# Designing a minibinder against a DUF1572 domain

Target, a DUF1572 domain-containing protein from Nonlabens dokdonensis: MKSQILAQRYDDVIFNGKHIANTNYHAFLQEIDYETAISRDLHVNSIAQLTRHVHYYINGVAQALQTGHLKIKDAHSFDFEPIQNETEWNYIKKIFFKDASTLSKLIKETPEFKLALPFIDEKYGSLERNINMMVEHCYYHLGQMVLLSKIIN

Starting binder, a 94-residue minibinder: SFNANFNPKDDVEVTKVADEAAKIFSEAVKKLEKDPSAEEYLKLLKEAQKDFEIIWAKYKKNPSPSLARQLKILKDAAQKTVDEFEEKKAAANN

The predicted pose of the binder on its target:
């Protein structure tokens, strides 16, 4: 089933794979404390900012699959108030994986007929293409986060 | 088949009902790809396609233009698919 293969690719980057990145979001973020997450140089986003950015797209796609509403706007994908303490950072990680779990189920349960059809609008291409692009986006930012953690520590 | 008393309360319910019909549709397509003359699966395909028409007719003026557009895409693609399998069945019976 194509939907199960797509869900496995998604689960690999988020929850349990190591093949591409030698880690995944779950293993990586569990080791990142608040101080590391908010650390940044002048010209780069912090791990916390990138986590919320990736979450924005995960949640946006999940909502589109559940409701037909695509609320994603790239111009707002970093519009988040700064976090203030470890409790807020832990909450961000908690909602990230809660919403990521929801999206995993939604991808796995996606009817095969829908995968080849346009996602919301013809201009966005197929649903399958958009799920693959989201997985690629997750890998892109995981690479940035891993690099940042090595530079900071 | 779709019940005439269908009355979704929000976009989540509409999307869920459409996805349930799409799952039935997808399975029927797989069976018909192996045997285009399988009447039982052609009936299931048509029933699911009819559900898309009913959903579209109720929600084509939905305040969410993206949901309305998605439902139309689904409805139109399903009708095209049904037409293709009916043509294949007719050709196999000649």

## The site

Every structure and every outcome below was inferred by computation; nothing was measured in a laboratory.

The starting binder was modelled against two neighbouring patches of the target. The first ran from Q66 to H69, where a helix gives way to a loop. The second centred on P111, F113 and K114, with L117, P118 and D121 beyond.

Helix 1 of the binder spanned both patches. D11 hydrogen-bonded to H69, T15 to the backbone of Q66, and S26 to the backbones of E112 and F113, while D19 formed a salt bridge with K114. F25 packed on F113, joined from helix 3 by L74, A77 and A78. Also on helix 3, R69 paired with D121. Each variant below was built on the current lead, the best design so far, and judged against it.

## Along helix 1

The first variant combined D to E at position 19, F to M at 25, F to I at 52 and S to P at 66. The modelled interface deteriorated sharply, and the starting design remained the current lead. D19 had paired with K114 and F25 had packed on F113, but the prediction no longer placed the binder reliably. One likely contributor was P66: proline has no hydroxyl, so it could not replace the serine's hydrogen bond to the backbone of G68. Four changes together leave the blame unassigned.

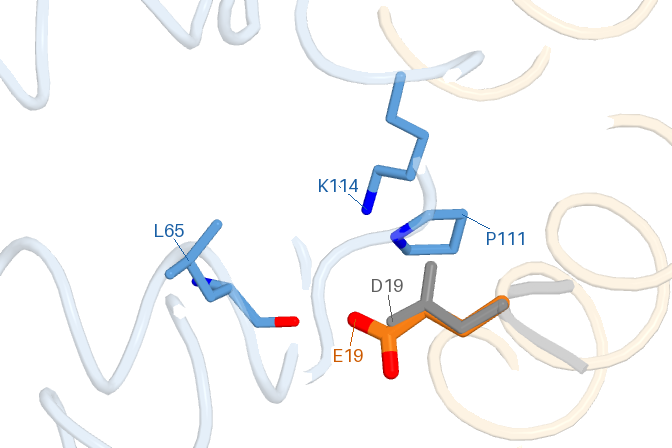
D to E at position 19, with the old side chain gray, the new one orange and target residues L65, P111 and K114 blue. These views use one predicted model apiece and draw its polar contacts as dashes; the discussion ignores those that don't recur across predictions.

The second variant carried D to Y at position 11 and F to V at 25. Again the modelled interface deteriorated sharply, so the lead stayed put. The binder was predicted in a different pose, and neither new side chain kept a steady contact with the target. Tyrosine is bulkier than aspartate and lacks its negative charge, which may have cost the link to H69, though V25 could equally have contributed.

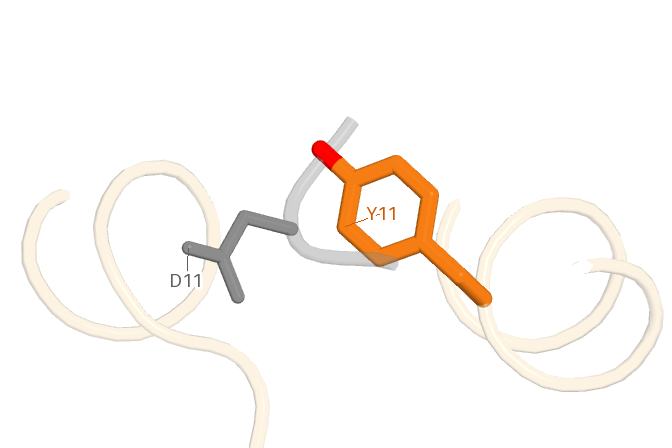
D to Y at position 11, with the old binder laid onto the new pose and no target residue close enough to be drawn.

The third variant paired T to V at position 15 with S to D at 26. The modelled interface improved, and both changes entered the current lead. V15 gave up the hydrogen bond to the backbone of Q66 but packed on both Q66 and T67. D26 kept its side-chain hydrogen bonds to the backbones of E112 and F113 and added packing on P111. Aspartate is polar like serine but slightly larger, which may explain the extra contact. Some contacts from D11, S66 and L67 were lost, so the gain was not uniform.

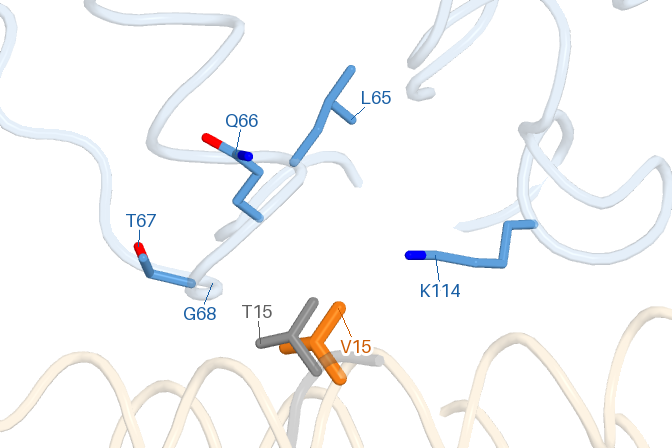
T to V at position 15, near target residues L65, Q66, T67, G68 and K114.

## Around F113 and K114

The next variant made four changes: V to A at position 12, D to S at 19, L to H at 74 and T to I at 81. The modelled interface deteriorated sharply and the lead was kept. No dependable placement emerged. D19 had bridged to K114, and serine, being uncharged, cannot form that salt bridge; L74 had packed on F113 and L117, where histidine is more polar. Either loss might matter, and the variant does not separate them.

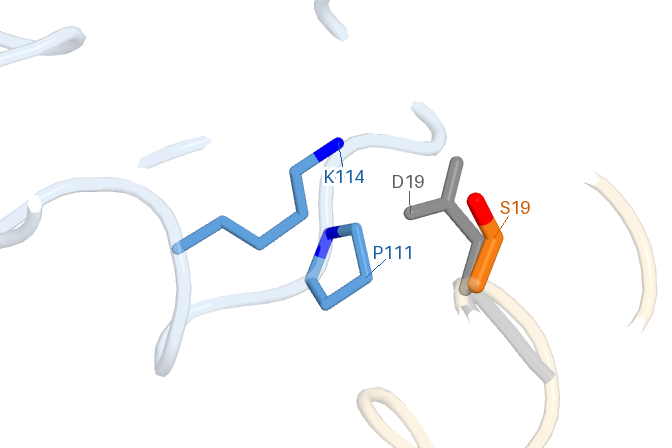
D to S at position 19, laid onto the earlier design's pose, near target residues P111 and K114.

Then came V to L at position 15, A to G at 22, F to H at 52 and A to L at 77. This too deteriorated sharply in the model, leaving the lead unchanged. V15 had packed on Q66 and T67, A22 on P111, and F52 and A77 on F113; afterwards the pose was too uncertain to read. Altering side-chain size at several packed positions at once may have upset the fit.

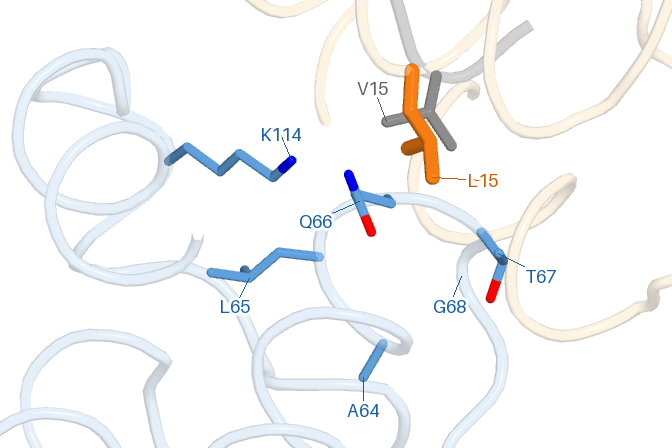
V to L at position 15, near target residues A64, L65, Q66, T67, G68 and K114.

Another four-part variant used V to T at position 12, V to H at 15, A to W at 22 and F to V at 25. The modelled interface deteriorated sharply, and nothing was carried forward. The predicted placement was unreliable once more. A22 had sat against P111, and tryptophan is far larger than alanine, so crowding there is a reasonable suspicion, but not an isolated cause.

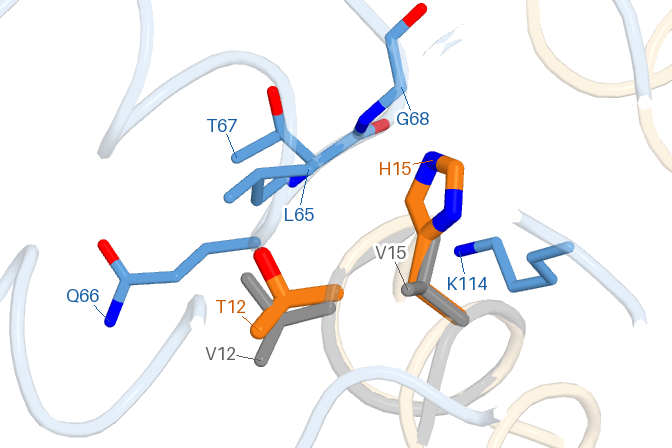
V to H at position 15 and V to T at position 12, laid onto the earlier design's pose, near target residues L65, Q66, T67, G68 and K114.

A smaller variant joined K to R at position 23 with A to D at 77. The modelled interface deteriorated, though less severely, and the lead stood. On paper it gained contacts: R23 still packed on P111 and hydrogen-bonded to the backbone of E109, while D77 touched both F113 and L117. A plausible objection is that D77 set a charged group against two greasy residues.

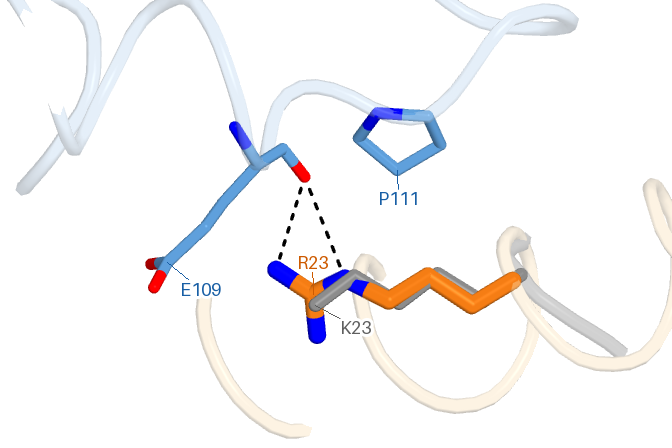
K to R at position 23, near target residues E109 and P111.

## Positions 12, 15 and 23

With V to M at position 12 and V to F at 15, the modelled interface deteriorated sharply, and the lead was retained. M12 packed on Q66 and T67, which V12 had only grazed; F15 kept T67, left Q66 and reached G68. S66 and I73 even gained contacts. The contacts therefore do not explain the result, although two larger side chains may have strained the fit.

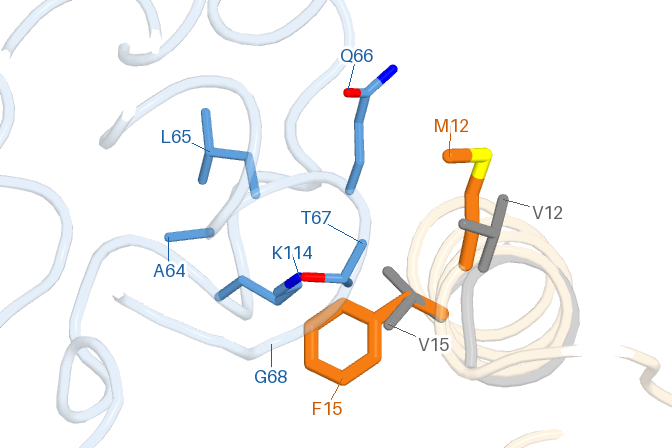
V to F at position 15 and V to M at position 12, near target residues A64, L65, Q66, T67, G68 and K114.

V to A at position 12 was then combined with K to M at 23. The modelled interface improved, and both changes joined the current lead. Little moved: A12 still only grazed Q66 and T67, M23 still packed on P111, and L74 lost its contact with L117. Nothing in these contacts accounts for the gain.

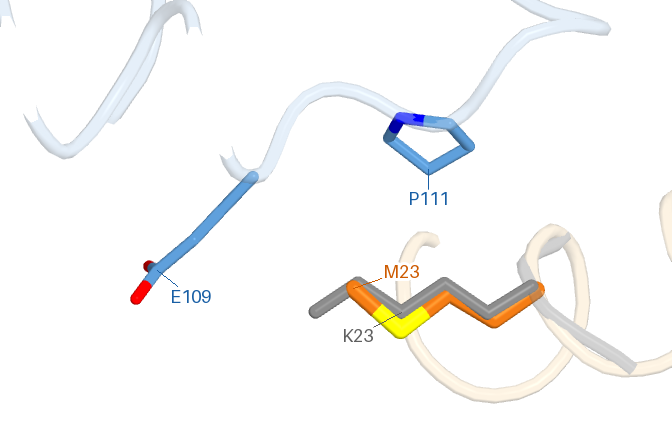
K to M at position 23, near target residues E109 and P111.

## Polar positions on helix 1

The next variant held A to G at position 22, D to M at 26, S to A at 64 and S to D at 66. The modelled interface deteriorated sharply, and the lead was unchanged. M26 still packed on E112 and F113 but lost the hydrogen bonds to their backbones, which a methionine side chain is poorly suited to replace. G22 barely reached P111. D66 did gain a bond to the backbone of L70, evidently without compensating.

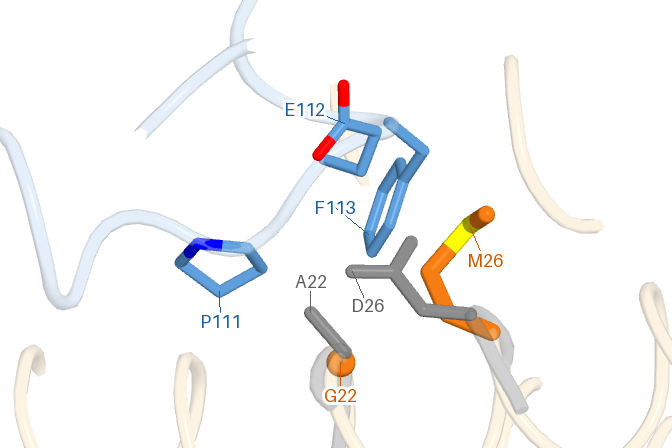
D to M at position 26 and A to G at position 22, near target residues P111, E112 and F113.

D to N at position 11 was tried with E to K at 20. The modelled interface deteriorated, and the lead held. N11 lost both the hydrogen bond to H69 and the packing on it, touching T67 instead. Position 20 had no steady target contact before or after. Losing aspartate's negative charge may have weakened the attraction to H69.

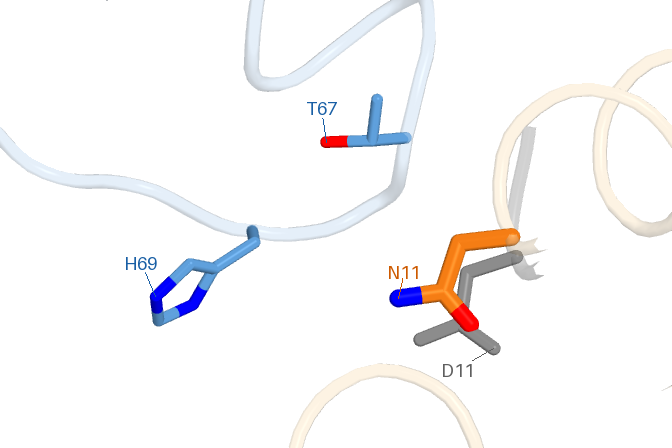
D to N at position 11, near target residues T67 and H69.

The same D to N at position 11 returned with A to S at 18. Once more the modelled interface deteriorated, and the lead stayed. N11 again swapped H69 for T67, while position 18 touched nothing. New contacts from D26, S66 and L67 did not rescue it. The repeated loss of H69 points towards position 11, without proving it.

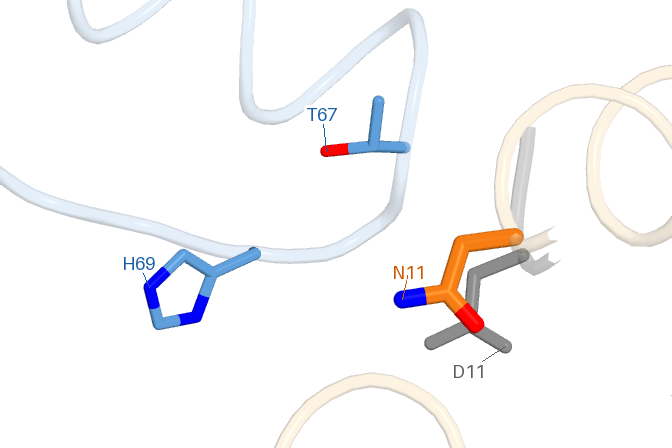
D to N at position 11, near target residues T67 and H69.

The following variant changed A to K at position 4, A to V at 12, M to R at 23 and P to L at 65. A sharp deterioration followed in the modelled interface, so the lead was kept. The binder took a different pose, and none of the four positions held steady target contact. M23 had packed on P111; arginine's charge may suit that spot less well, but the other changes cloud the picture.

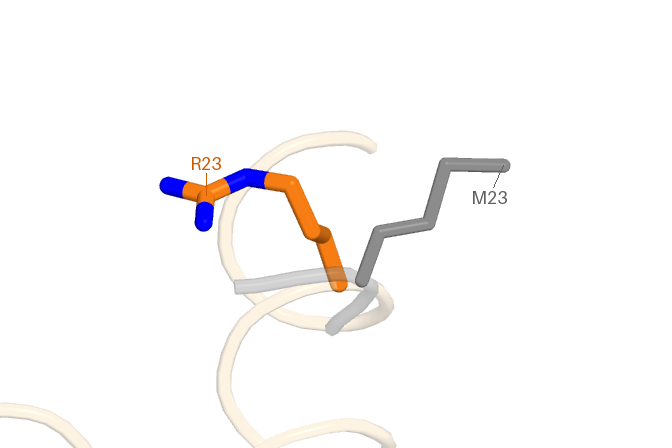
M to R at position 23, with the old binder laid onto the new pose and no target residue close enough to be drawn.

D to L at position 26 came with Q to M at 70. The modelled interface deteriorated sharply, and the lead remained. D26 had hydrogen-bonded to the backbones of E112 and F113, and Q70 to that of G68. Leucine cannot make such side-chain bonds, a likely part of why no trustworthy pose was found.

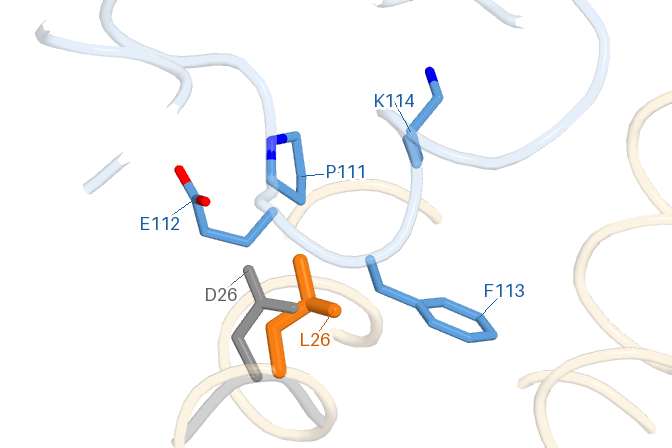
D to L at position 26, laid onto the earlier design's pose, near target residues P111, E112, F113 and K114.

## Helix 3 and the loop before it

S to T at position 66 and Q to W at 70 were tested together. The modelled interface was essentially unchanged, so the lead was not replaced. W70 spread over G68, K114, F119 and I120 and hydrogen-bonded to the backbone of P118; T66 gained a bond to the backbone of G68. Tryptophan's large aromatic surface probably explains the wider reach, yet this brought no predicted advantage.

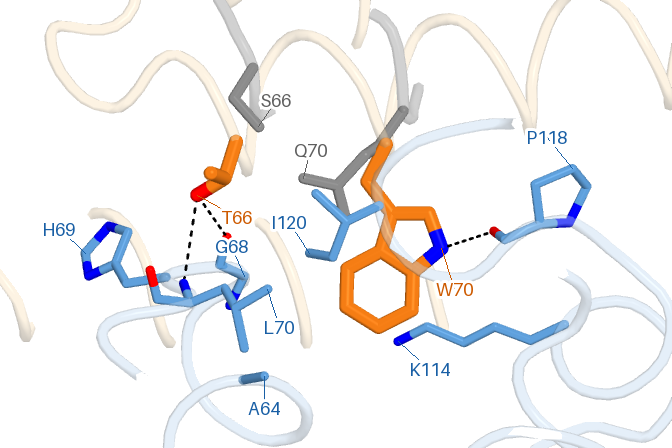
Q to W at position 70 and S to T at position 66, near target residues A64, G68, H69, L70, K114, P118 and I120.

The next variant made M to K at position 23, F to I at 25, I to T at 54 and L to M at 74. The modelled interface improved, and all four changes entered the current lead, returning position 23 to its original lysine. K23 still packed on P111 and I25 on F113, while position 54 touched nothing. M74 moved from F113 to K114 and L117, perhaps helped by methionine's flexible, nonpolar chain. A22 also gained F113, and A77 gained L117.

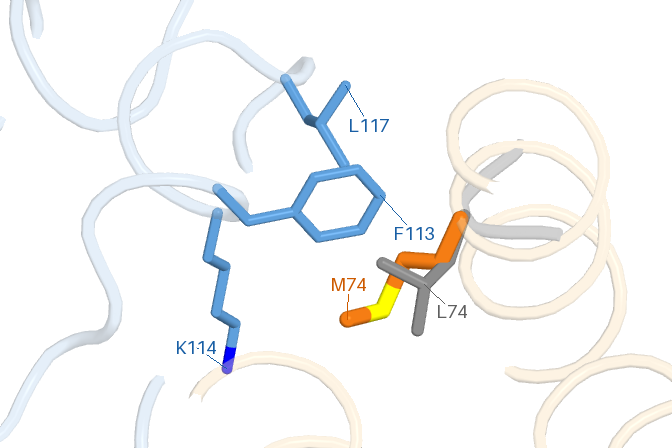
L to M at position 74, near target residues F113, K114 and L117.

Finally, S to D at position 64 was combined with L to V at 67. The modelled interface deteriorated sharply, and the lead stood. D64 gained a hydrogen bond to H69, and V67 packed on both G68 and H69, so the contacts offer no explanation.

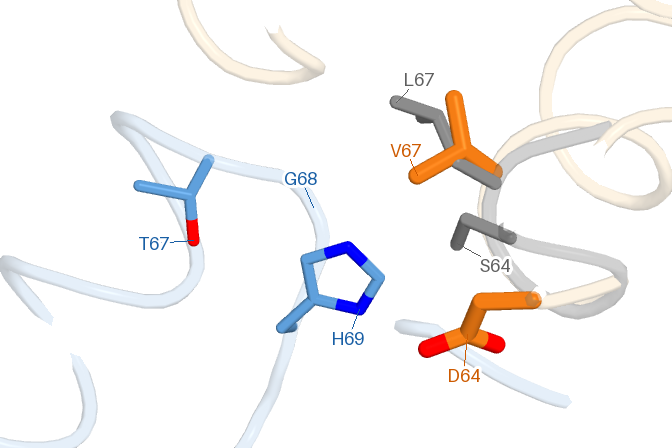
L to V at position 67 and S to D at position 64, near target residues T67, G68 and H69.

The overall best was thus the variant that brought in I25, T54 and M74 and restored K23, on top of A12, V15 and D26. Its modelled interface improved greatly over the start, with a confidently predicted pose.

Final binder: SFNANFNPKDDAEVVKVADEAAKIIDEAVKKLEKDPSAEEYLKLLKEAQKDFETIWAKYKKNPSPSLARQLKIMKDAAQKTVDEFEEKKAAANN

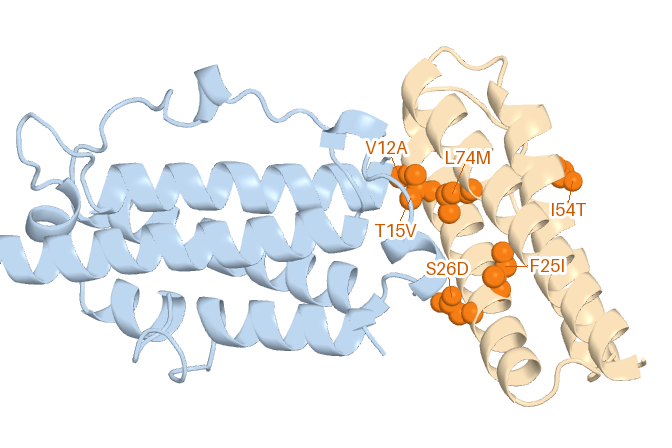
The whole final complex, with the target pale blue, the binder pale orange and the side chains that differ from the start shown as orange spheres.

## What this target wants from a binder

The predictions favor a helix 1 that alternates polar contacts with compact, nonpolar ones. At position 11, aspartate facing H69 was favored; asparagine lost that contact twice, and tyrosine fared worse still in company. At 26, aspartate bonding to the backbones of E112 and F113 looked best, while methionine and leucine coincided with sharp losses. At 19, keep the aspartate that pairs with K114: glutamate and serine both appeared in failed combinations.

Between these, valine at 15 and alanine at 22 suited Q66, T67 and P111; larger replacements, and glycine at 22, came only in variants that declined. Position 12 accepted alanine. Position 23 tolerated lysine or methionine against P111, whereas arginine appeared twice in weaker predictions.

F113 calls for nonpolar neighbours. Isoleucine at 25 was part of an improvement, but valine and methionine there were not, so the preference is narrow and unexplained. Phenylalanine at 52 and alanine at 77 are best kept, and methionine at 74 served well beside L117. On helix 3, R69 kept its salt bridge to D121 in the final model and was never varied.

Avoid putting charge against F113 and L117, bulk where helix 1 lies close, or greasy side chains at 26. Avoid, too, counting contacts as proof: several variants gained them and were still predicted to be worse. Most changes came in groups, so these preferences are leads to test one at a time.